The target was glutaredoxin from saccharomyceta.

Target sequence: MSEETKKAIHEAVTSAPVVLFMKGTPEAPACGFSRATIQILGQQGVDPAKFAAYNVLEDPDLRTGIKEYSDWPTIPQLYVSSEFVGGCDIIMSMAQSGELAEVLEKANALVPEEEEPAKGESAKEEPTKEEKA

Starting antibody Fv, with its heavy chain (HC) and light chain (LC) each numbered sequentially: VH: EVQLVESGGGLVQPGGSLRLSCAASGFTFSLYWMSWVRQAPGKGLEWVANIESVWDDTYYLDSLKGRFTISRDNAKNSLYLQMNSLRAEDTAVYYCARVGGDLGDALDPWGQGTLVTVSS VL: DIQMTQSPSSLSASVGDRVTITCRASQGIYDELAWYQQKPGKAPKLLLYADNKLGSGVPSRFSGSGSGTDFTLTISSLQPEDFATYYCQQWDGDRFTFGQGTKVEIK

Backbone model:
Amino acid sequence: MSEETKKAIHEAVTSAPVVLFMKGTPEAPACGFSRATIQILGQQGVDPAKFAAYNVLEDPDLRTGIKEYSDWPTIPQLYVSSEFVGGCDIIMSMAQSGELAEVLEKANALVPEEEEPAKGESAKEEPTKEEKA
Amino acid sequence: EVQLVESGGGLVQPGGSLRLSCAASGFTFSLYWMSWVRQAPGKGLEWVANIESVWDDTYYLDSLKGRFTISRDNAKNSLYLQMNSLRAEDTAVYYCARVGGDLGDALDPWGQGTLVTVSS
Amino acid sequence: DIQMTQSPSSLSASVGDRVTITCRASQGIYDELAWYQQKPGKAPKLLLYADNKLGSGVPSRFSGSGSGTDFTLTISSLQPEDFATYYCQQWDGDRFTFGQGTKVEIK
Repeated sequence: MSEETKKAIHEAVTSAPVVLFMKGTPEAPACGFSRATIQILGQQGVDPAKFAAYNVLEDPDLRTGIKEYSDWPTIPQLYVSSEFVGGCDIIMSMAQSGELAEVLEKANALVPEEEEPAKGESAKEEPTKEEKA
Repeated sequence: EVQLVESGGGLVQPGGSLRLSCAASGFTFSLYWMSWVRQAPGKGLEWVANIESVWDDTYYLDSLKGRFTISRDNAKNSLYLQMNSLRAEDTAVYYCARVGGDLGDALDPWGQGTLVTVSS
Repeated sequence: DIQMTQSPSSLSASVGDRVTITCRASQGIYDELAWYQQKPGKAPKLLLYADNKLGSGVPSRFSGSGSGTDFTLTISSLQPEDFATYYCQQWDGDRFTFGQGTKVEIK
């Protein structure tokens, strides 16, 4: 992997508290696992201002380089506080156990004042997701 | 144990219709893309269709678009393939398969297949 | 659309032989290529994913290599149970493409 690609990956990985390398975009995921990971992050309440997504299908150097960078052979890849967390199966397991919520909270990546989304109060926008990719 | 079981194959005349079903168990079906792949007798594998996990967007082999419809029912853990205007060249074993995201979109597992025979 | 061409279409080899099957894409792919093994009358089974990662329960005599347009599956020491047809497969964003298959016969 070239030094230029390595620098670009490091900049991407550090660009936000929560960074996802995915196939497609948050608005149009190109595989079910990228879409499932986006859905899980939204359900956890990740603050869109603290989230960045990178579409590896448009950048072959990124797609190859990020696998070497993490030593993980597949996409999607989630980073929280610039540390690799896992792919989709790991993220699903962490969401079920509550571990993902803990990791996201420690990174200050959740919306600041959570309202209970489907509670029938005047939750305004609830599960509002903001696509910042 | 992850399992996929196809059903609904059989003998049908040209121009007829069949609906295939695939029952899934042992995994969270609603999180996975699903695929249909077919194999004509003595021939290779041919991809038929994919369906997404969240928005249920669908993708088809171009020559089948308009005749075949993939769908899913996440509450029943079931995948479907509606096949209309069937032709002799649609004769094949039809497999359902799960798309593995941590497998680089490889297909694992596969069902054992259901035979569709289109014959006059 | 990307087309996948396998070579050879069939081969015969002896137990213990090193066997190499190639798969060529019509355009560069920098991504996950999968290989499947299919025995007569059975569904395909995932053999390799992400170019060179072994599927569950797959023996280490199977290996993959290649990049760009040219990929290989190698069986380092052919065993009697390796009689099967082998398929490569890649994904191009929204559709899957299989090679036409390579039949391996044990003599």

All the structures and binding effects described here were predicted by computation, and none was measured.

The first variant combined HC G104V with LC D31G. HC G104, in CDR-H3, only grazed target K23 and T74, while LC D31, in CDR-L1, formed salt bridges with target R63 and K67. It ranked worse than the starting design, which remained the baseline, and its position on the target was uncertain. Losing an acid beside basic residues was a plausible cost, though the valine may also have disturbed its loop.

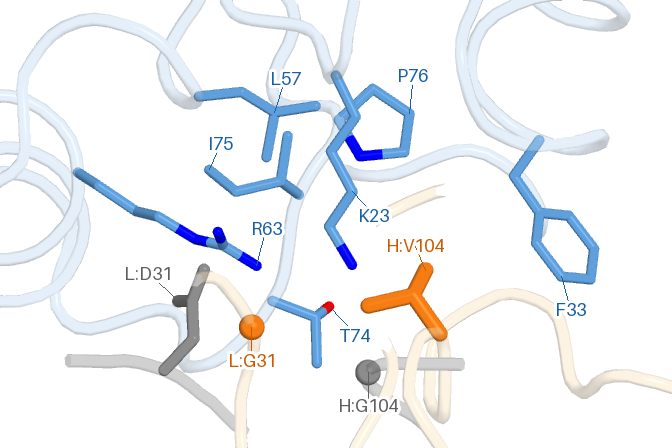
LC D31G and HC G104V laid onto the earlier pose near target K23, R63 and T74, with old side chains gray, new ones orange and target residues blue. Here and below, any dashes link polar atoms that lie close in one sampled model; only those that persist from model to model count as bonds in the text.

Next came HC G100E, D102Y and L103I, all in CDR-H3. G100 and L103 brushed target F33 and T74, respectively. D102 lay against target G87 and D89 and hydrogen-bonded to the backbone of C88 and D89. Computed binding went down, and no reliable pose emerged. Tyrosine probably could not reproduce the aspartate's backbone bonds, but the replacements were not tested separately.

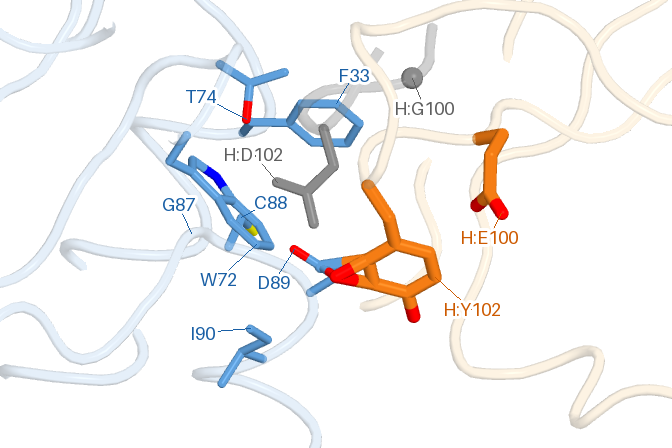
HC D102Y and G100E with target F33, G87, C88 and D89.

LC G93S added a small polar side chain to CDR-L3, where the glycine skimmed target A30. The ranking was essentially unchanged, so the baseline stayed. The serine found no lasting partner, although HC D102 gained a hydrogen bond to the backbone of target I90.

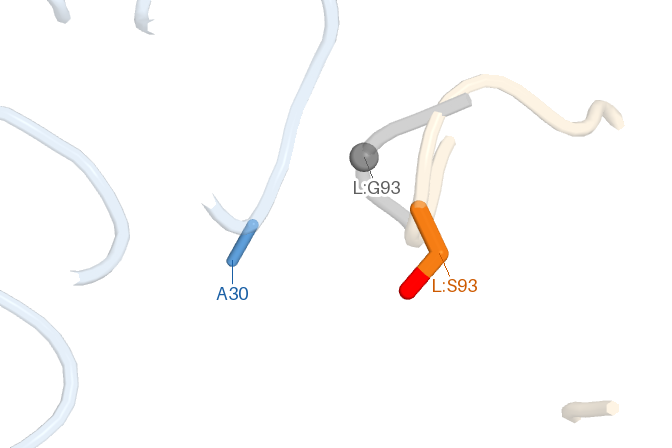
LC G93S near target A30, with the old binder laid onto the new pose.

Another variant joined HC L31V, G101I and D102K. L31, in CDR-H1, rested on target M92, G101 lightly touched target F33 and T74, and D102 held the backbone of target C88 and D89. This combination ranked worse and could not be placed with confidence. Lysine might have seemed a good partner for the acidic D89, but it cannot accept hydrogen bonds from backbone NH groups as aspartate can. The bulk added at HC 101 was another suspect.

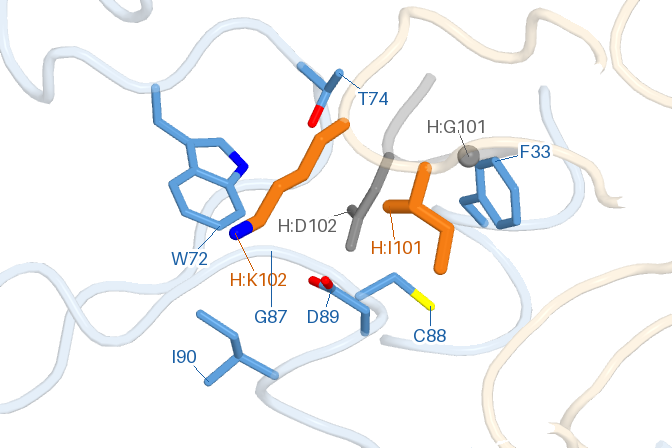
HC D102K and G101I with target F33, T74, C88 and D89.

HC L31N, W55D and D105G then altered all three heavy-chain loops. L31 had contacted target M92, W55 in CDR-H2 had leaned on target R35, and D105 had formed a salt bridge with target K23. Computed binding went up, and this variant became the baseline.

The antibody shifted on the target. HC N31 kept the M92 contact and hydrogen-bonded to target Q96, HC D55 hydrogen-bonded to target Q39, and HC G105 just reached target F33. Elsewhere, HC Y32 met target D89, HC V54 met target A36, and the backbone of HC D102 bonded to target T74. The new fit apparently outweighed the lost salt bridge, though no single replacement could be credited.

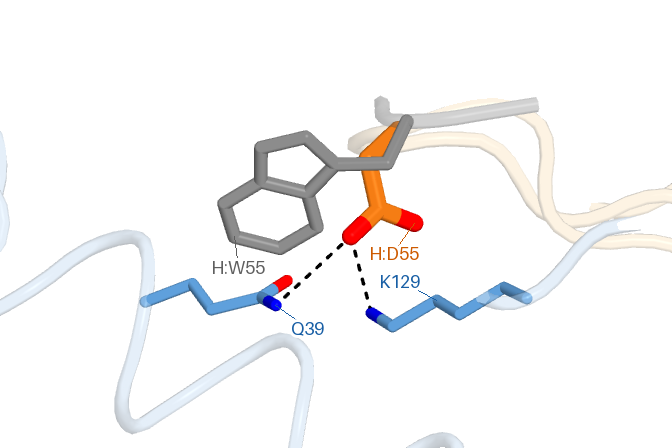
HC W55D near target Q39, with the old binder laid onto the new pose.

LC E32D shortened an acidic CDR-L1 side chain that, in the shifted pose, paired with target K23. The variant ranked far better and was carried forward. The aspartate kept the K23 salt bridge and added one with target R63. With the charge unchanged, the likely explanation was geometry: the shorter, less flexible side chain held its carboxylate within reach of both partners.

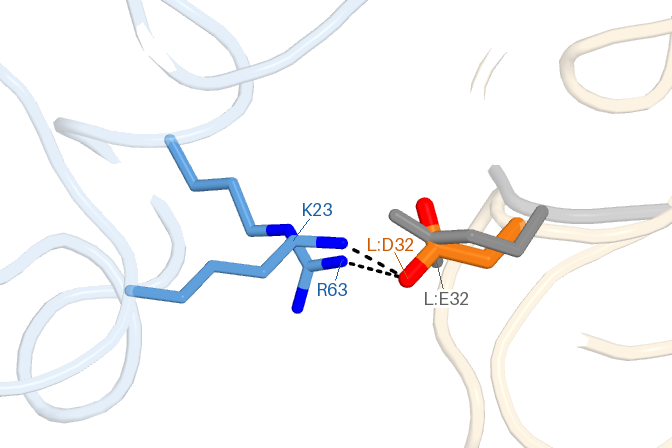
LC E32D with target K23 and R63.

HC V54I lengthened a CDR-H2 side chain that sat against target A36, Q39 and M92. Computed binding rose, making this the new baseline. Isoleucine preserved those contacts and also reached target I40. Its extra carbon probably filled more of the largely nonpolar surface along these helices while keeping valine's branched shape.

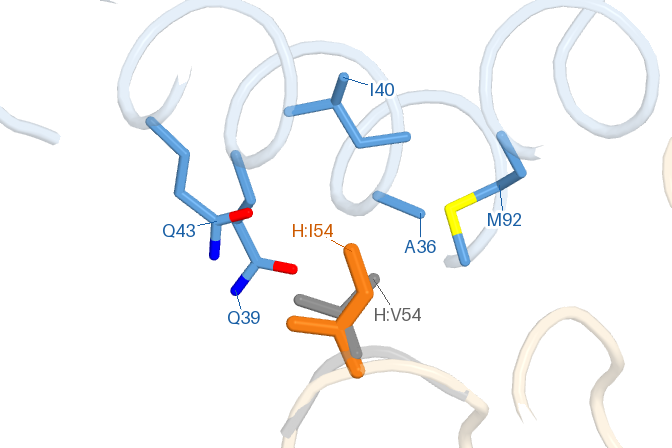
HC V54I with target A36, Q39, I40 and M92.

HC G101V put a side chain on the CDR-H3 glycine whose backbone now hydrogen-bonded to target D89. On its own, this replacement made the design rank far worse, and no dependable pose remained. Glycine permits close approaches and backbone angles that valine resists, so the loop probably needed one or both to sit against D89.

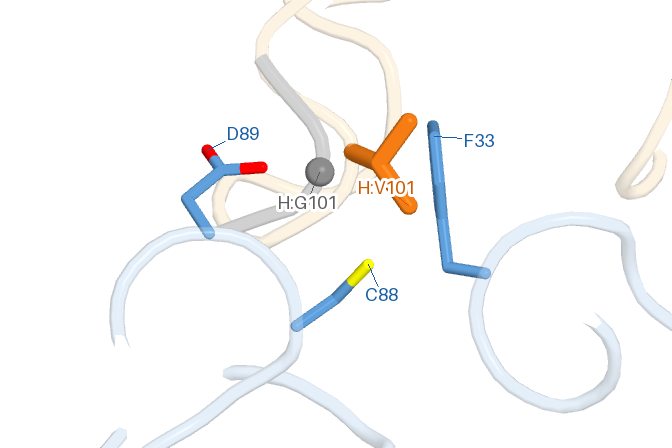
HC G101V laid onto the earlier pose near target F33, C88 and D89.

The following variant carried HC Y32K, HC G101L and LC Y30M. HC Y32 lay against target D89, HC G101 bonded to the same residue through its backbone, and LC Y30 had no regular partner. Computed binding fell sharply, leaving the arrangement of the complex unclear. Given the valine result, leucine at HC 101 could have been enough to explain the drop, which left the other replacements hard to judge.

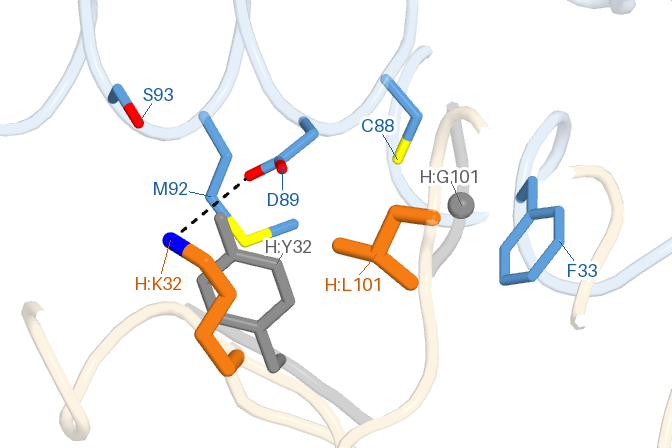
HC G101L and Y32K with target F33, C88, D89 and M92.

HC G101W and LC G93Y exchanged two glycines for aromatic residues. The first bonded through its backbone to target D89, and the second now made a backbone-to-backbone hydrogen bond with target G32. The pair ranked far worse, with no trustworthy placement. Both glycines brought the main chain right up to the target, probably leaving little room for rings.

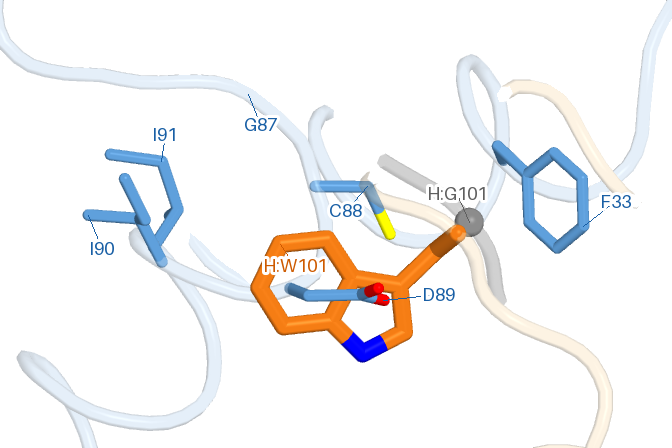
HC G101W laid onto the earlier pose near target F33, C88 and D89.

HC D55L, LC D31A and LC D94Q each neutralized an aspartate. HC D55 hydrogen-bonded to target Q39, while LC D31 and D94 formed salt bridges with target R63 and R35, respectively. Computed binding dropped steeply. The leucine still touched Q39 but without the hydrogen bond, the alanine only grazed K23 and R63, and the glutamine made no consistent contact. LC D32 also traded target K23 for K67. Together, the losses suggested that these basic and polar patches depended on acidic partners.

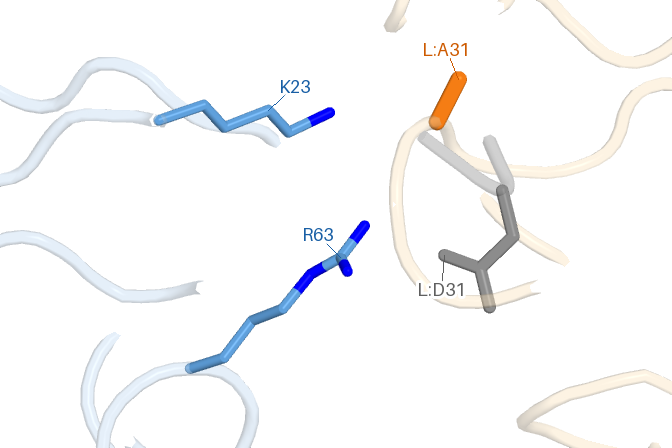
LC D31A with target K23 and R63.

HC Y32R, G100R and G101Y were tried together. Y32 contacted target D89, G100 brushed target F33 and D89, and G101 supplied its backbone bond to D89. The result ranked far worse, and the prediction did not settle on a pose. Any attraction between the arginines and D89 failed to rescue it, perhaps because large side chains crowded the place where CDR-H3 met the target.

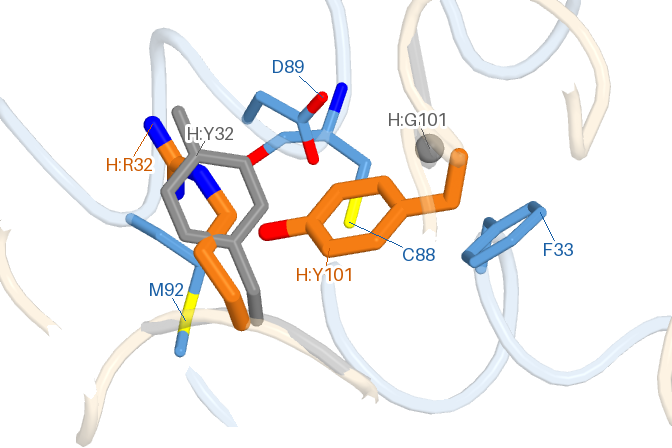
HC G101Y and Y32R laid onto the earlier pose near target F33, D89 and M92.

The next replacements were HC N31F, HC G101N and LC I29F. HC N31 touched target M92, HC G101 bonded to target D89, and LC I29 lay at the fringe of target R63. Computed binding went down a long way.

HC N101 nevertheless kept the backbone bond, added a side-chain hydrogen bond to D89 and touched target F33 and C88. HC F31 contacted target S93 and Q96 instead of M92, and LC F29 had no stable partner. Meanwhile, HC T28 lost target Q96 and HC I54 lost target Q39. The contacts did not readily explain so large a drop, and strain in the loops was only a possibility.

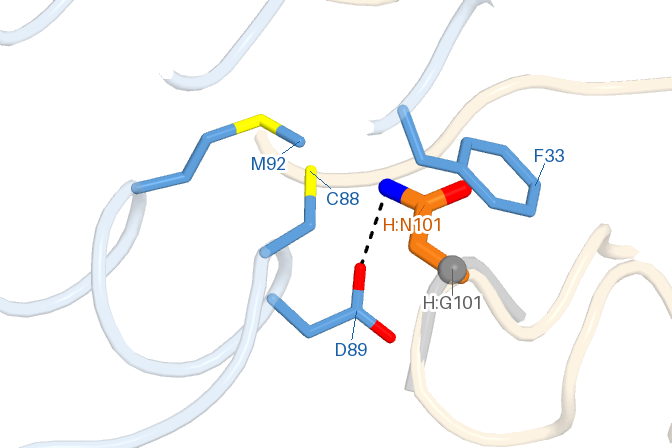
HC G101N with target F33, C88 and D89.

HC D102L was paired with LC G93L. By now HC D102 nestled against target W72, G87 and D89, bonded through its own backbone to T74 and D89, and used its side chain to bond to the backbone of C88, D89 and I90. LC G93 held the backbone of target G32. This variant ranked far worse and had no convincing pose. Leucine removed the like charge beside D89, but also the carboxylate that probably anchored the loop. The leucine at LC 93 may have added to the damage.

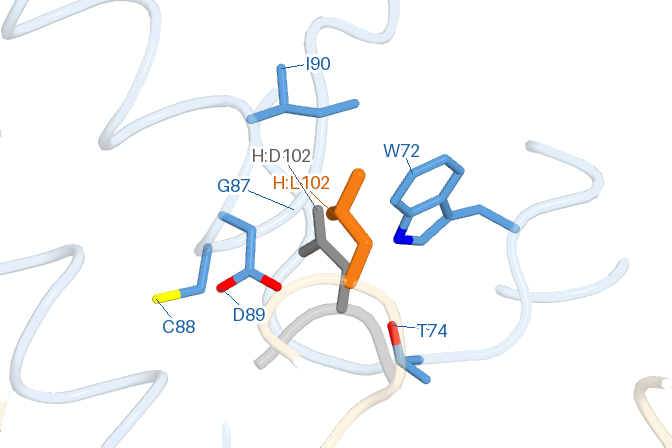
HC D102L laid onto the earlier pose near target W72, C88, D89 and I90.

Another variant brought together HC I54D, LC W91M and LC G93S. HC I54 covered target A36, Q39, I40 and M92, LC W91 rested against target F33, and LC G93 bonded to target G32. Computed binding decreased greatly. None of the new residues kept a persistent contact. HC D55 lost target Q39 and LC D94 lost target R35, although HC D57 picked up R35. Aspartate was probably a poor match for the nonpolar patch, and methionine a poor substitute for a broad ring. The serine had been harmless earlier, but that was before the pose shifted.

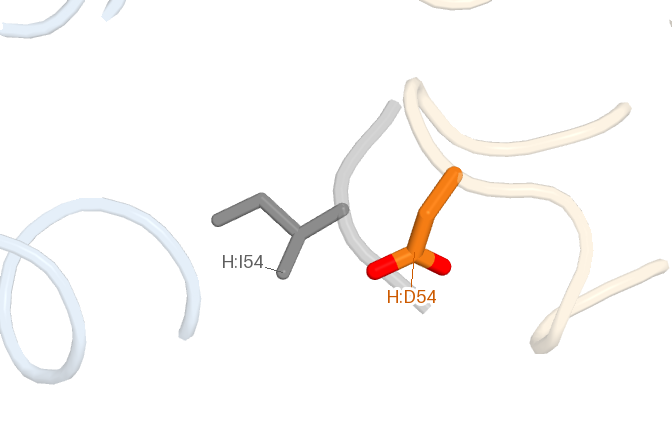
HC I54D, with the old binder laid onto the new pose and no target residue close enough to be drawn.

HC G101E, HC D102P and LC D31T changed the CDR-H3 pair that gripped target C88 through I90, along with an acid bridging to target R63. The design ranked far worse, and its binding mode was unresolved. Proline lacks both a carboxylate and a backbone NH, while glutamate brought bulk and negative charge toward target D89. Either could have disrupted the grip, with the lost LC acid a further possible cost.

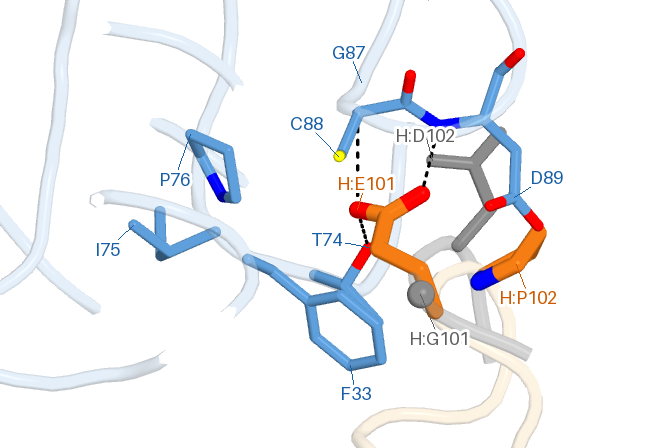
HC D102P and G101E with target T74, G87, C88 and D89.

HC W33F and LC Y30D changed an aromatic residue in each chain. HC W33, in CDR-H1, lay against target G32 and F33, whereas LC Y30, in CDR-L1, had no lasting contact. The variant ranked better and became the baseline. The HC phenylalanine kept both contacts and added target A36. LC D30 touched target K23 and R63 and formed a salt bridge with K23, while LC D31 gave up its bridge to R63. A snugger ring and another acid at the basic patch were both plausible contributors.

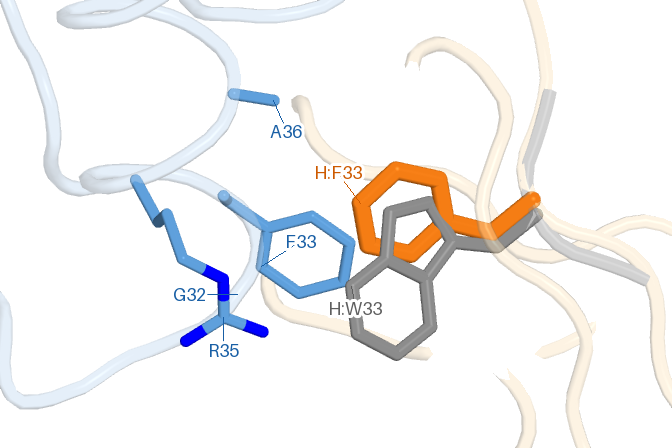
HC W33F with target G32, F33 and A36.

That design was the best overall, ranking far better than the start with a confidently predicted interface. It carried HC L31N, W33F, V54I, W55D and D105G, plus LC Y30D and E32D.

Final sequence: VH: EVQLVESGGGLVQPGGSLRLSCAASGFTFSNYFMSWVRQAPGKGLEWVANIESIDDDTYYLDSLKGRFTISRDNAKNSLYLQMNSLRAEDTAVYYCARVGGDLGGALDPWGQGTLVTVSS VL: DIQMTQSPSSLSASVGDRVTITCRASQGIDDDLAWYQQKPGKAPKLLLYADNKLGSGVPSRFSGSGSGTDFTLTISSLQPEDFATYYCQQWDGDRFTFGQGTKVEIK

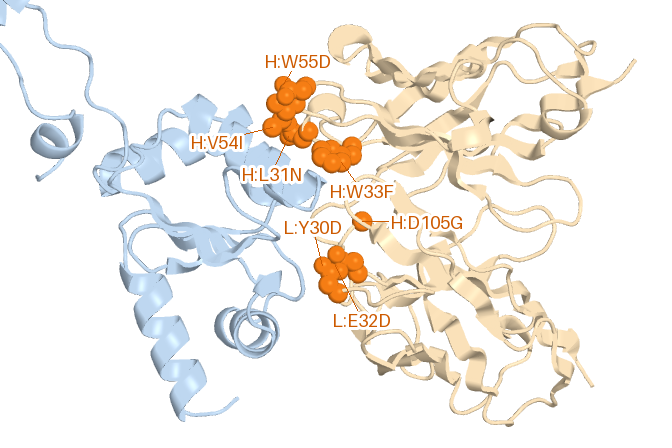
The final complex, with the target pale blue, the binder pale orange and the side chains that differ from the start shown as orange spheres.

For this target, the predictions favored a CDR-H3 with glycine at HC 101 and aspartate at HC 102, holding the backbone of target C88 through I90 despite the nearby charge of D89. They also favored acids facing the target's basic residues: aspartates at LC 30, 31 and 32 for K23, R63 and K67, and HC E52 and LC D94 for R35. The short acid at LC 32 gave the clearest single gain.

Nonpolar contacts completed the modelled interface. Isoleucine suited HC 54 against target A36, I40 and M92, and aromatic rings at HC 33 and LC 91 met target F33. Nearby, HC D55 hydrogen-bonded to target Q39, and LC G93 lay close against target G32.

The predictions argued most directly against adding a side chain at HC 101. With less certainty, because those replacements came in groups, they also disfavored replacing HC D102, neutralizing the light-chain acids, charging HC 54 or putting bulk at LC 93.